# Nanobody designs against Cellvibrionaceae pteridine reductase

The target is pteridine reductase from Cellvibrionaceae.

Target sequence, numbered from its first residue: MDSAINPSAPTAIITGSAQRIGKALALALHTQGYNVVLHYFRTSAEPLANKLNAIRAGSAVTVQADLNDAAAANTITQSALQHFSRLDILVNNASSFYPTPIGSATVKQSQDLFNTNALAPFFLSQSCAAPLKEQGGCILNIADIYAETPKRQHTLYCMAKAANAMLTKSLAIELAPDVRVNGIAPGAALWPSETPPSNERDALQKIPLGRIGGTQAIVETALFLLQKGHYITGQIIAVDGGKALAGIA

Starting nanobody, numbered sequentially in the same way: QVQLQESGGGLVQAGGSLRLSCAASGRTFRISAMGWFRQAPGKEREFVAAIGRYTGRTYDADSVKGRFAISRDNAKNTVYLQMNSLKPEDTAVYYCAARAIIRTASPKEFKYYWGQGTQVTVSS

Predicted structure:
């Protein structure tokens, strides 16, 4: 009966899927039986798509889009509908992250940081709303503990992630009862890939759990919110080993 | 708690057209899709067409593609099946179906509601 109206496997969009948290989430959702739409901009997601398609033929597609582009939301959404005919999960993970020191920050940087971290998630969620509602689907927004406890020299990024946090709360209200919308605020999950810690021991001491969490810590909480959180919407869960609270205390 | 009422069936000659209607009543706010199935005597019920409530996307069985068109009027909670170029093989009881979302997680659950059916007979 269910297969007659929409027989295909459930479908997820993951933005920024080529590496780090996005890659781990895409792998985890694919393991759960989802077809995946792997968004990327600069770093190709084709190696990941090839791996996933070798496991289940026709289970992964890529879509290249610059999230600063006004057409990106429609392009990404239509890729899911054209290839898989449904949408069950949207993961807004793609992000720009770099310093904007006082005195040298530019309007172009503010546009990029706000577009990629806040506005693109909004427009993609808007574009995905109808197909998500049709499936009783979910949105997961990747926030940041820096939305609440700022990082030095990152004022514009922190502001954009605060806007991302408000987006989760607002969309949860607007898309209820059909679509749940939650967020995860990572902290201390991974070391910066191009900035190794100059003093790893000191960095770990600032984390109450005494270790970096890895992408699997994020994946575990994400799967819980997406699959088990029937009565959870509008919530942003910090997954940071306690880092945000230790810096304040 | 959803009731479906079909109408518009009847007798038509091959090459003719019919338009079926299905009105939904009751607790319709959870309906996410509506559609049509058919069952010929001695055969299993088969999918014909469906339309999504929110997207308006249509889904057609290969056997009717290009000949049948599903549409909707959300204000009336009604779907329509325009059947053109009818063939004797299209003779069946046509059932309206509605898919409702019962639970969105732990686990996600759908329920289907069915109409009583309307007879379509296509003569040679």
């Amino acid at each position: 009966m269910d297969s007659a109206i929409n027989p295909s496997a459930p479908t997820a969009i993951i933005t920024g899927s080529a590496q780090r948290i996005g890659k781990a989430l895409a792998l985890a959702l694919h393991t759960q039986g989802y077809n995946v739409v792997l968004h990327y901009f600069r770093t190709s997601a084709e190696p990941l798509a090839n791996k996933l398609n070798a496991i289940r033929a026709g289970s992964a597609v890529t879509v290249q889009a610059d999230l600063n582009d006004a057409a990106a939301a429609n392009t990404i959404t239509q890729s899911a509908l054209q290839h898989f005919s449904r949408l069950d999960i949207l993961v807004n993970n793609a992000s720009s992250f770099y310093p904007t020191p006082i005195g040298s920050a530019t309007v172009k940087q503010s546009q990029d940081l706000f577009n990629t971290n806040a506005l693109a998630p909004f427009f993609l969620s808007q574009s995905c709303a109808a197909p998500l509602k049709e499936q009783g689907g979910c949105i997961l927004n990747i926030a940041d503990i820096y939305a609440e406890t700022p990082k030095r020299q990152h004022t514009l990024y922190c502001m954009a992630k605060a806007a991302n946090a408000m987006l989760t709360k607002s969309l949860a209200i607007e898309l209820a009862p059909d679509v749940r919308v939650n967020g995860i605020a990572p902290g201390a999950a991974l070391w910066p890939s191009e900035t190794p810690p100059s003093n790893e021991r000191d960095a770990l001491q600032k984390i109450p759990l005494g270790r970096i969490g890895g992408t699997q810590a994020i994946v575990e909480t994400a799967l819980f919110l997406l699959q088990k959180g029937h009565y959870i919407t509008g919530q942003i869960i910090a997954v940071d080993g306690g880092k945000a609270l230790a810096g304040i205390a | 708690q959803v009731q479906l009422q079909e109408s518009g069936g009847g007798l038509v000659q091959a090459g003719g057209s019919l338009r079926l209607s299905c009105a939904a009543s009751g607790r319709t706010f959870r309906i996410s899709a509506m559609g049509w199935f058919r069952q010929a005597p001695g055969k299993e019920r088969e999918f014909v067409a469906a339309i999504g409530r929110y997207t308006g996307r249509t889904y057609d069985a290969d056997s009717v593609k290009g000949r049948f068109a599903i549409s909707r009027d959300n204000a009336k909670n009604t779907v329509y099946l325009q059947m053109n170029s009818l063939k004797p093989e299209d003779t069946a009881v046509y059932y309206c179906a509605a898919r409702a979302i019962i639970r969105t997680a732990s686990p996600k659950e759908f329920k289907y509601y069915w109409g009583q059916g309307t007879q379509v007979t296509v003569s040679s």

The structures and the verdicts below come from computed predictions of the interface; no affinity was measured.

1. The first design carried Ser32Glu/Arg57Tyr/Phe110Tyr, and the set is predicted to be severely damaging to binding, so the starting design remained the incumbent. In that design, Ser32 in CDR1 packed against target Glu134. Arg57 in CDR2 packed on target Leu81 and hydrogen-bonded to its backbone, while Phe110 in CDR3 only grazed target Gln135. The mutant complex was not modelled reliably enough to read new contacts. One likely contributor is Glu32, which would bring a negative charge towards the negative Glu134, but the three mutations were not separated.

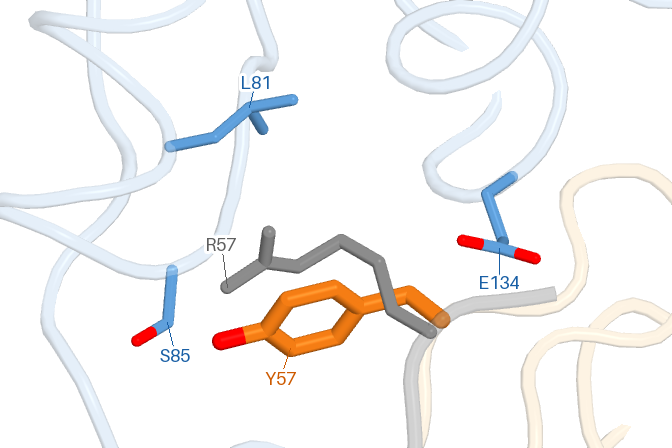
Arg57Tyr laid onto the earlier design's pose, near target Leu81, Ser85 and Glu134; the old side chain is gray, the new one orange and the target residues blue. The close-ups each come from a single predicted structure, whose polar contacts are dashed; the text goes by what most predictions agree on, which may be fewer bonds.

2. Tyr54Trp/Thr104Arg/Tyr112Leu is predicted to be neutral overall, and the incumbent stayed in place. Tyr54, in CDR2, had packed on target Ala130, Lys133 and Glu134 and hydrogen-bonded to Asp178. Trp54 kept that packing and its backbone hydrogen bond to Glu134, and touched Asp178 without the hydrogen bond. In CDR3, Arg104 exchanged packing on target Gly136 for a salt bridge with Asp178, whereas Leu112 lost Tyr112's packing on Met1 and Ile5. The new salt bridge may have offset the lost contacts.

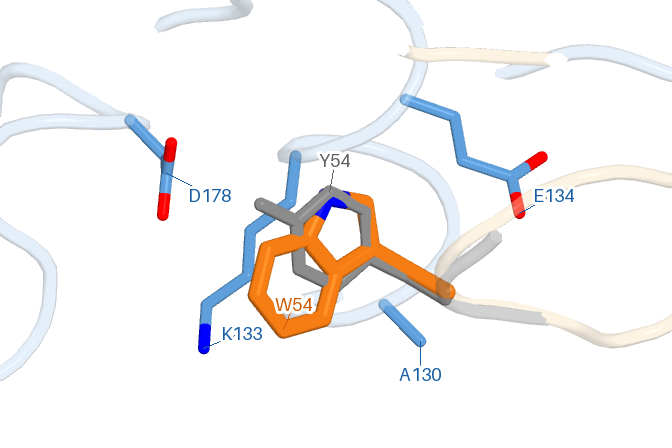
Tyr54Trp, with target Ala130, Lys133, Glu134 and Asp178.

3. Ser32Asp/Arg103Ser/Tyr112Phe is predicted to impair binding greatly, and it was not carried forward. Asp32 made only slight contact with target Lys133 and Glu134, where Ser32 had packed on Glu134. Arg103, in CDR3, had merely brushed target His230, and Ser103 touched nothing consistently. Phe112 packed on target Asp2 instead of Met1 and Ile5, the binder's placement shifted, and framework Trp114 lost its packing on Met1. Repulsion between Asp32 and Glu134 is a plausible factor, though the trio alone cannot establish it.

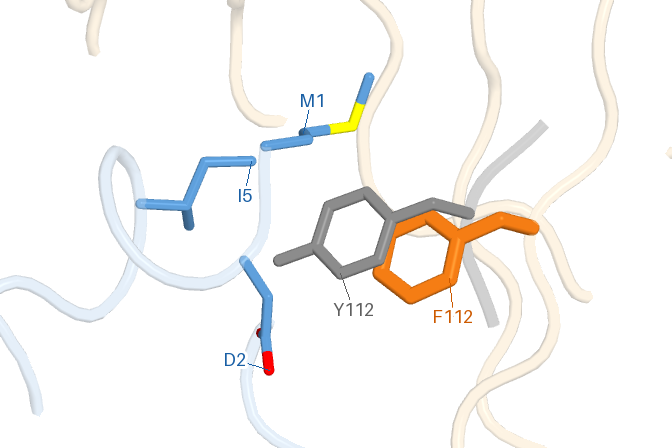
Tyr112Phe, with target Met1, Asp2 and Ile5.

4. Phe110Ala, tested alone, is predicted to be tolerated, with no meaningful change, and the incumbent was kept. Phe110 had made only marginal contact with target Gln135, and Ala110 sat just as lightly near Asp2. Around it, binder Arg103 gained packing on target Asp178. Lys108 gave up its salt bridge with Asp88, along with a close approach to the like-charged Arg86, and hydrogen-bonded to the backbone of Gly136. The large aromatic ring probably mattered little here because it had so little contact to lose.

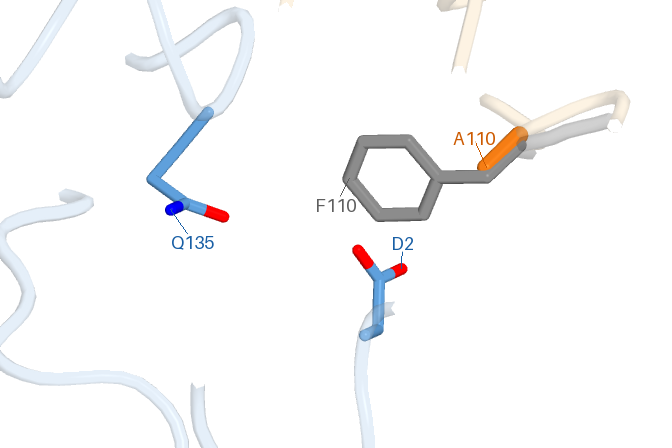
Phe110Ala, with target Asp2 and Gln135.

5. Ala33Val, another single mutation, is also predicted to be neutral, and the incumbent did not change. Ala33 lies in CDR1 and had only skimmed target Ile5. The larger Val33 packed on both Ile5 and Glu134, but the backbone hydrogen bond from binder Tyr54 to Glu134 disappeared. The extra nonpolar contact and the lost hydrogen bond may roughly have cancelled out.

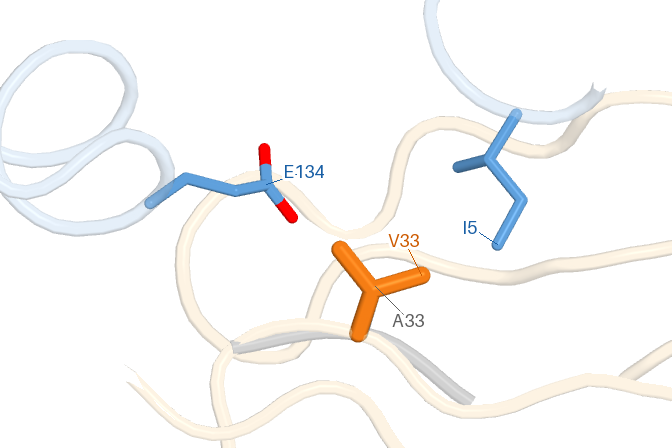
Ala33Val, with target Ile5 and Glu134.

6. Gly52Asn/Arg99Leu/Ile101His is predicted to be strongly deleterious, and the incumbent held. Gly52, in CDR2, had lain lightly against target Glu134. In CDR3, Arg99 had hydrogen-bonded to the backbone of Glu134, and Ile101 had touched the stretch from Lys133 to Gly136. No dependable arrangement emerged for the mutant, so its contacts cannot be compared. Leucine cannot make the side-chain hydrogen bond that Arg99 made, which may be part of the loss, but the other two mutations remain possible causes.

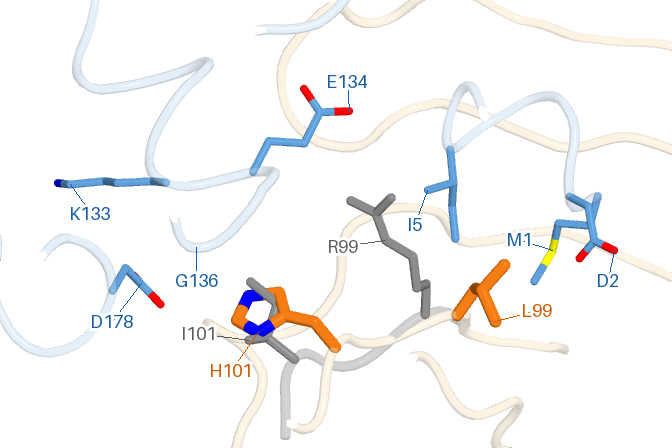
Arg99Leu and Ile101His, with target residues including Ile5, Glu134, Gly136 and Asp178.

7. Ser32Asp on its own is predicted to be highly damaging, and the incumbent again stood. Ser32 had packed on target Glu134; with Asp32 the complex could no longer be placed with confidence. As the only mutation, it accounts for the whole predicted loss in this design. The likeliest reason is charge: aspartate puts a second negative group near Glu134, where serine is neutral.

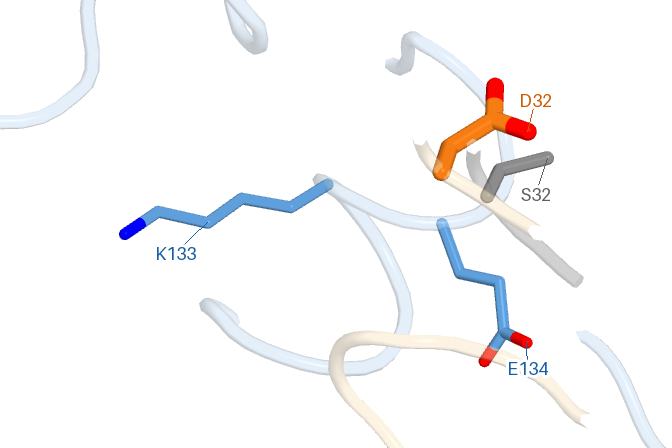
Ser32Asp, with target Lys133 and Glu134.

8. Ser32Trp/Tyr54Arg/Tyr112Val is predicted to be markedly deleterious, leaving the incumbent unchanged. The three original residues had covered much of the site: Ser32 on target Glu134, Tyr54 on Ala130, Lys133 and Glu134 with a hydrogen bond to Asp178, and Tyr112 on Met1 and Ile5. The new model was too uncertain to show what replaced them. Arg54 lacks tyrosine's aromatic ring and adds positive charge near Lys133, which may have hurt, but the blame cannot be divided among the three.

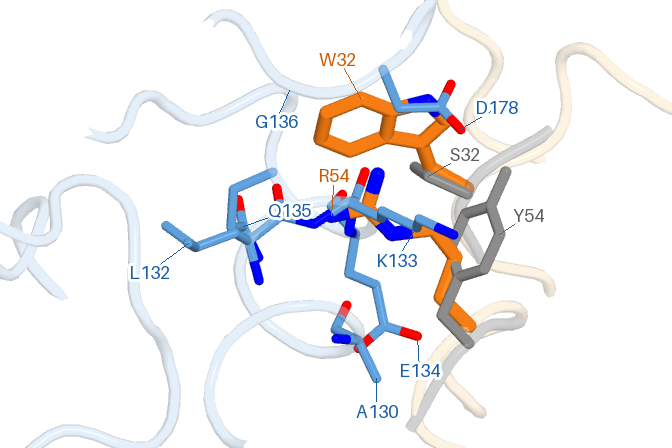
Tyr54Arg and Ser32Trp laid onto the earlier design's pose, with target residues including Ala130, Lys133, Glu134 and Asp178.

9. Arg99His/Thr104Ser/Lys108Tyr, all in CDR3, is predicted to impair binding heavily and was not adopted. His99 packed on target Ile5 but lost Arg99's hydrogen bond to the backbone of Glu134. Ser104 kept Thr104's packing on Gly136. Tyr108 only skimmed Arg86 and Gln135, whereas Lys108 had formed a salt bridge with Asp88 and a hydrogen bond to the backbone of Gln135. Losing these polar contacts at positions 99 and 108 plausibly explains the drop, without showing which loss weighed more.

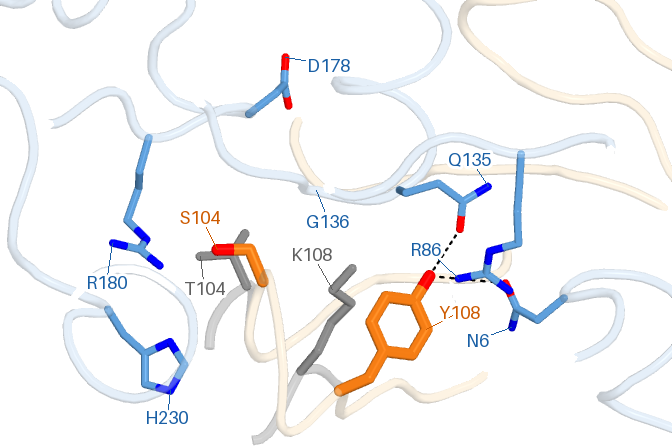
Lys108Tyr and Thr104Ser, with target residues including Arg86, Gln135, Gly136 and His230.

10. Arg103Leu, a single mutation in CDR3, is predicted to improve binding, and it became the new incumbent. Arg103 had barely reached target His230, while Leu103 packed on Pro177. Nearby, binder Ile101 also gained packing on Gln135. A nonpolar leucine probably suits the nonpolar proline surface better than a charged arginine that had found no firm partner.

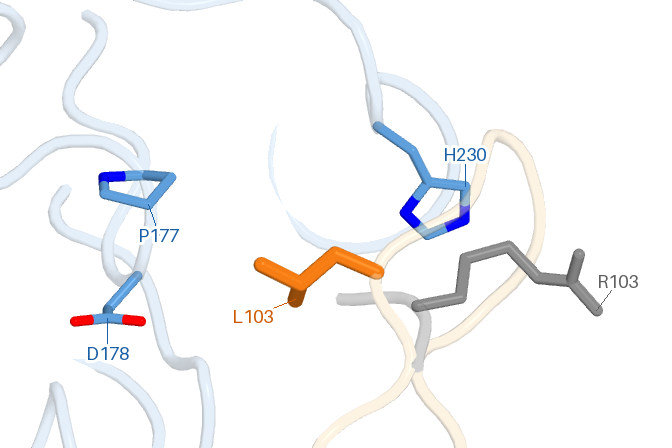
Arg103Leu, with target Pro177, Asp178 and His230.

11. Tyr54Trp/Pro107Ser/Tyr112Ile, added to Leu103, is predicted to be beneficial, and all three mutations were carried forward. Trp54 kept the packing on target Ala130, Lys133 and Glu134 but not Tyr54's hydrogen bond to Asp178. Ser107 stayed as peripheral to His230 as Pro107 had been. Ile112 lay lightly by Ile5 instead of packing on Met1 and Asp2. Elsewhere, binder Phe37 and Arg99 gained packing on Ile5, and Ala105 on Tyr231, while Phe47, Ile101 and Lys108 each lost a contact. These mixed changes do not reveal which mutation helped.

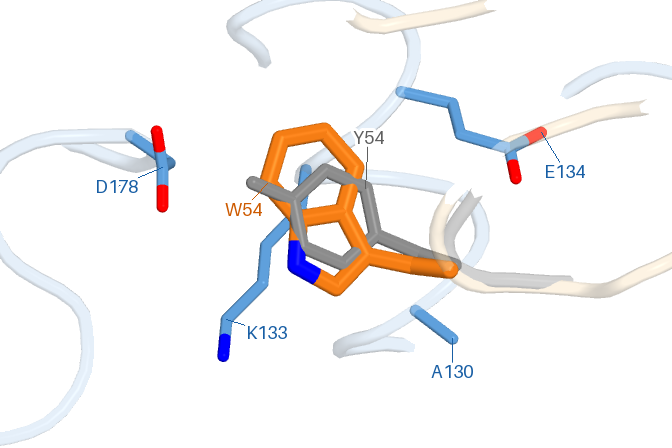
Tyr54Trp, with target Ala130, Lys133, Glu134 and Asp178.

12. Gly52Ser/Ala105Leu/Ile112Phe is predicted to be severely detrimental, so the incumbent with Ile112 was retained. Ser52 gained packing and a hydrogen bond with target Glu134, yet the backbone hydrogen bonds from binder Arg53 and Trp54 to that same residue vanished. Leu105 lost Ala105's packing on Tyr231, and Phe112 packed on Met1 and Asp2. The whole placement shifted. The bulkier side chains at 105 and 112 may have forced that shift, though the design does not separate them.

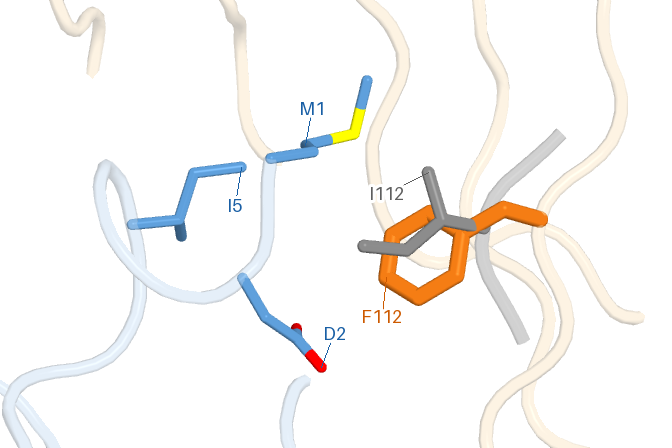
Ile112Phe, with target Met1, Asp2 and Ile5.

13. Ser32Gln/Gly52Lys/Ser107Arg is predicted to impair binding substantially, and the incumbent survived. Gln32 still packed on target Glu134, and Arg107 remained marginal at His230. Lys52 gained many contacts, packing on Ile5 and Glu134 and hydrogen-bonding to Asn6 and the backbone of Ile5. However, the binder shifted, costing Arg53's backbone hydrogen bond to Glu134 and Tyr59's hydrogen bond to the backbone of Ser85. The new local contacts evidently did not compensate in the prediction, and the cause stays unresolved.

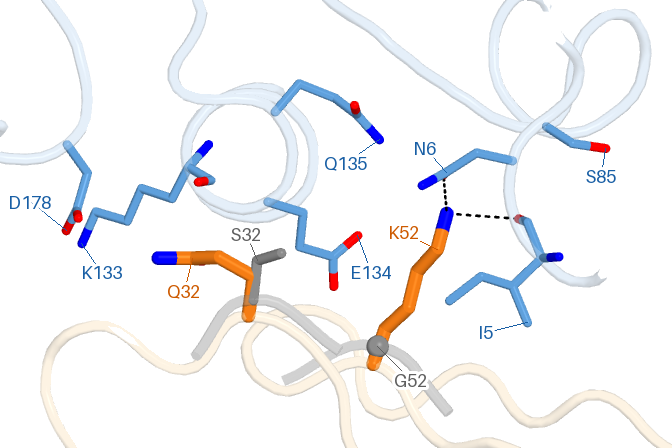
Gly52Lys and Ser32Gln, with target residues including Ile5, Asn6, Ser85 and Glu134.

14. Thr55Ile/Tyr59Trp/Leu103Phe is predicted to be profoundly damaging, and none of it was kept. In CDR2, Ile55 retained packing on target Ala130, Pro131 and Glu134 but lost both of Thr55's hydrogen bonds to Glu134, one from the side chain and one from the backbone. Trp59 gave up Tyr59's packing on Ala4 and its hydrogen bond to the backbone of Ser85. Phe103 packed on Asp178. Isoleucine has no polar side-chain group to replace threonine's, a likely contributor among three untested alone.

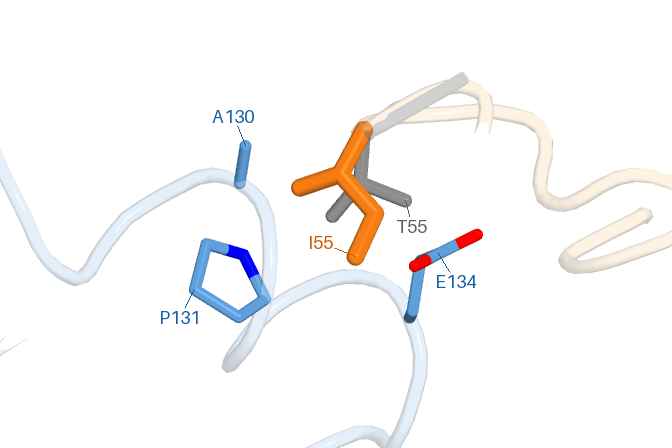
Thr55Ile, with target Ala130, Pro131 and Glu134.

15. Gly52Arg/Tyr59Asp/Ser106Thr is predicted to be advantageous, and it replaced the incumbent. Gly52 had barely met target Glu134; Arg52 packed on Ala4 and Glu134 and hydrogen-bonded to the backbone of Ser85. That last contact had belonged to Tyr59, while Asp59 now hydrogen-bonded to the backbone of Ala4. Thr106 stayed marginal at His230, and Arg53 lost its backbone hydrogen bond to Glu134. Arginine's length and polarity may explain its added contacts, but the gain belongs to the trio as tested.

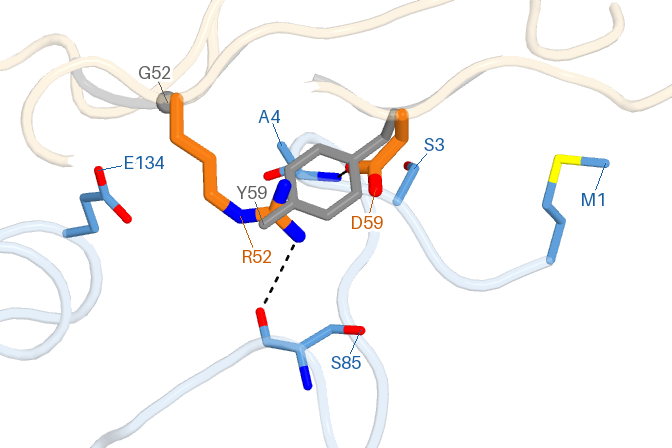
Tyr59Asp and Gly52Arg, with target Met1, Ser3, Ala4, Ser85 and Glu134.

The last incumbent, from design 15, is the best overall and is predicted to be far better than the starting nanobody. It carries Gly52Arg/Tyr54Trp/Tyr59Asp/Arg103Leu/Ser106Thr/Pro107Ser/Tyr112Ile.

Final nanobody sequence: QVQLQESGGGLVQAGGSLRLSCAASGRTFRISAMGWFRQAPGKEREFVAAIRRWTGRTDDADSVKGRFAISRDNAKNTVYLQMNSLKPEDTAVYYCAARAIILTATSKEFKIYWGQGTQVTVSS

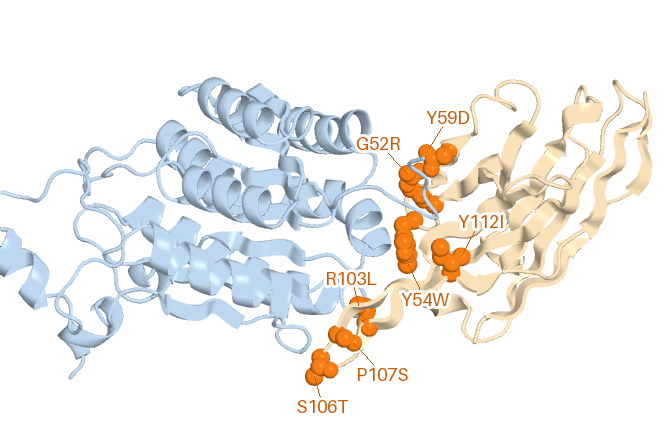
The whole final complex, with the target in pale blue, the binder in pale orange and the side chains that differ from the start as orange spheres.

What this target wants, according to the predictions, is a binder organized around Glu134 and its neighbors. At position 32 they favor small, neutral serine: aspartate alone was strongly damaging, and glutamate, glutamine and tryptophan all appeared in losing sets. Position 54 favors a broad aromatic residue over Ala130, Lys133 and Glu134; tryptophan was acceptable in one set and part of an improved one, while arginine appeared only in a poor one. Threonine at 55 looks worth keeping for its hydrogen bonds to Glu134, though isoleucine was never tested alone.

In CDR3, Arg99 and Lys108 appear to need their polar, positively charged side chains to reach the backbone around Glu134 to Gly136, but their replacements always came in company. Position 103 has the clearest favorable lesson: leucine near Pro177 helped by itself. Isoleucine at 112 belongs to an improved set, whereas phenylalanine there came only with losses, so added bulk is a risk. Position 110 accepts alanine, and position 33 accepts valine.

Near Ala4 and Ser85, the predictions favor Arg52 and Asp59 together. Lysine at 52 fared badly in different company, so a positive charge there is no guarantee. Above all, they advise against adding negative charge beside Glu134, and against judging a mutation by its new contacts alone when the rest of the binder shifts.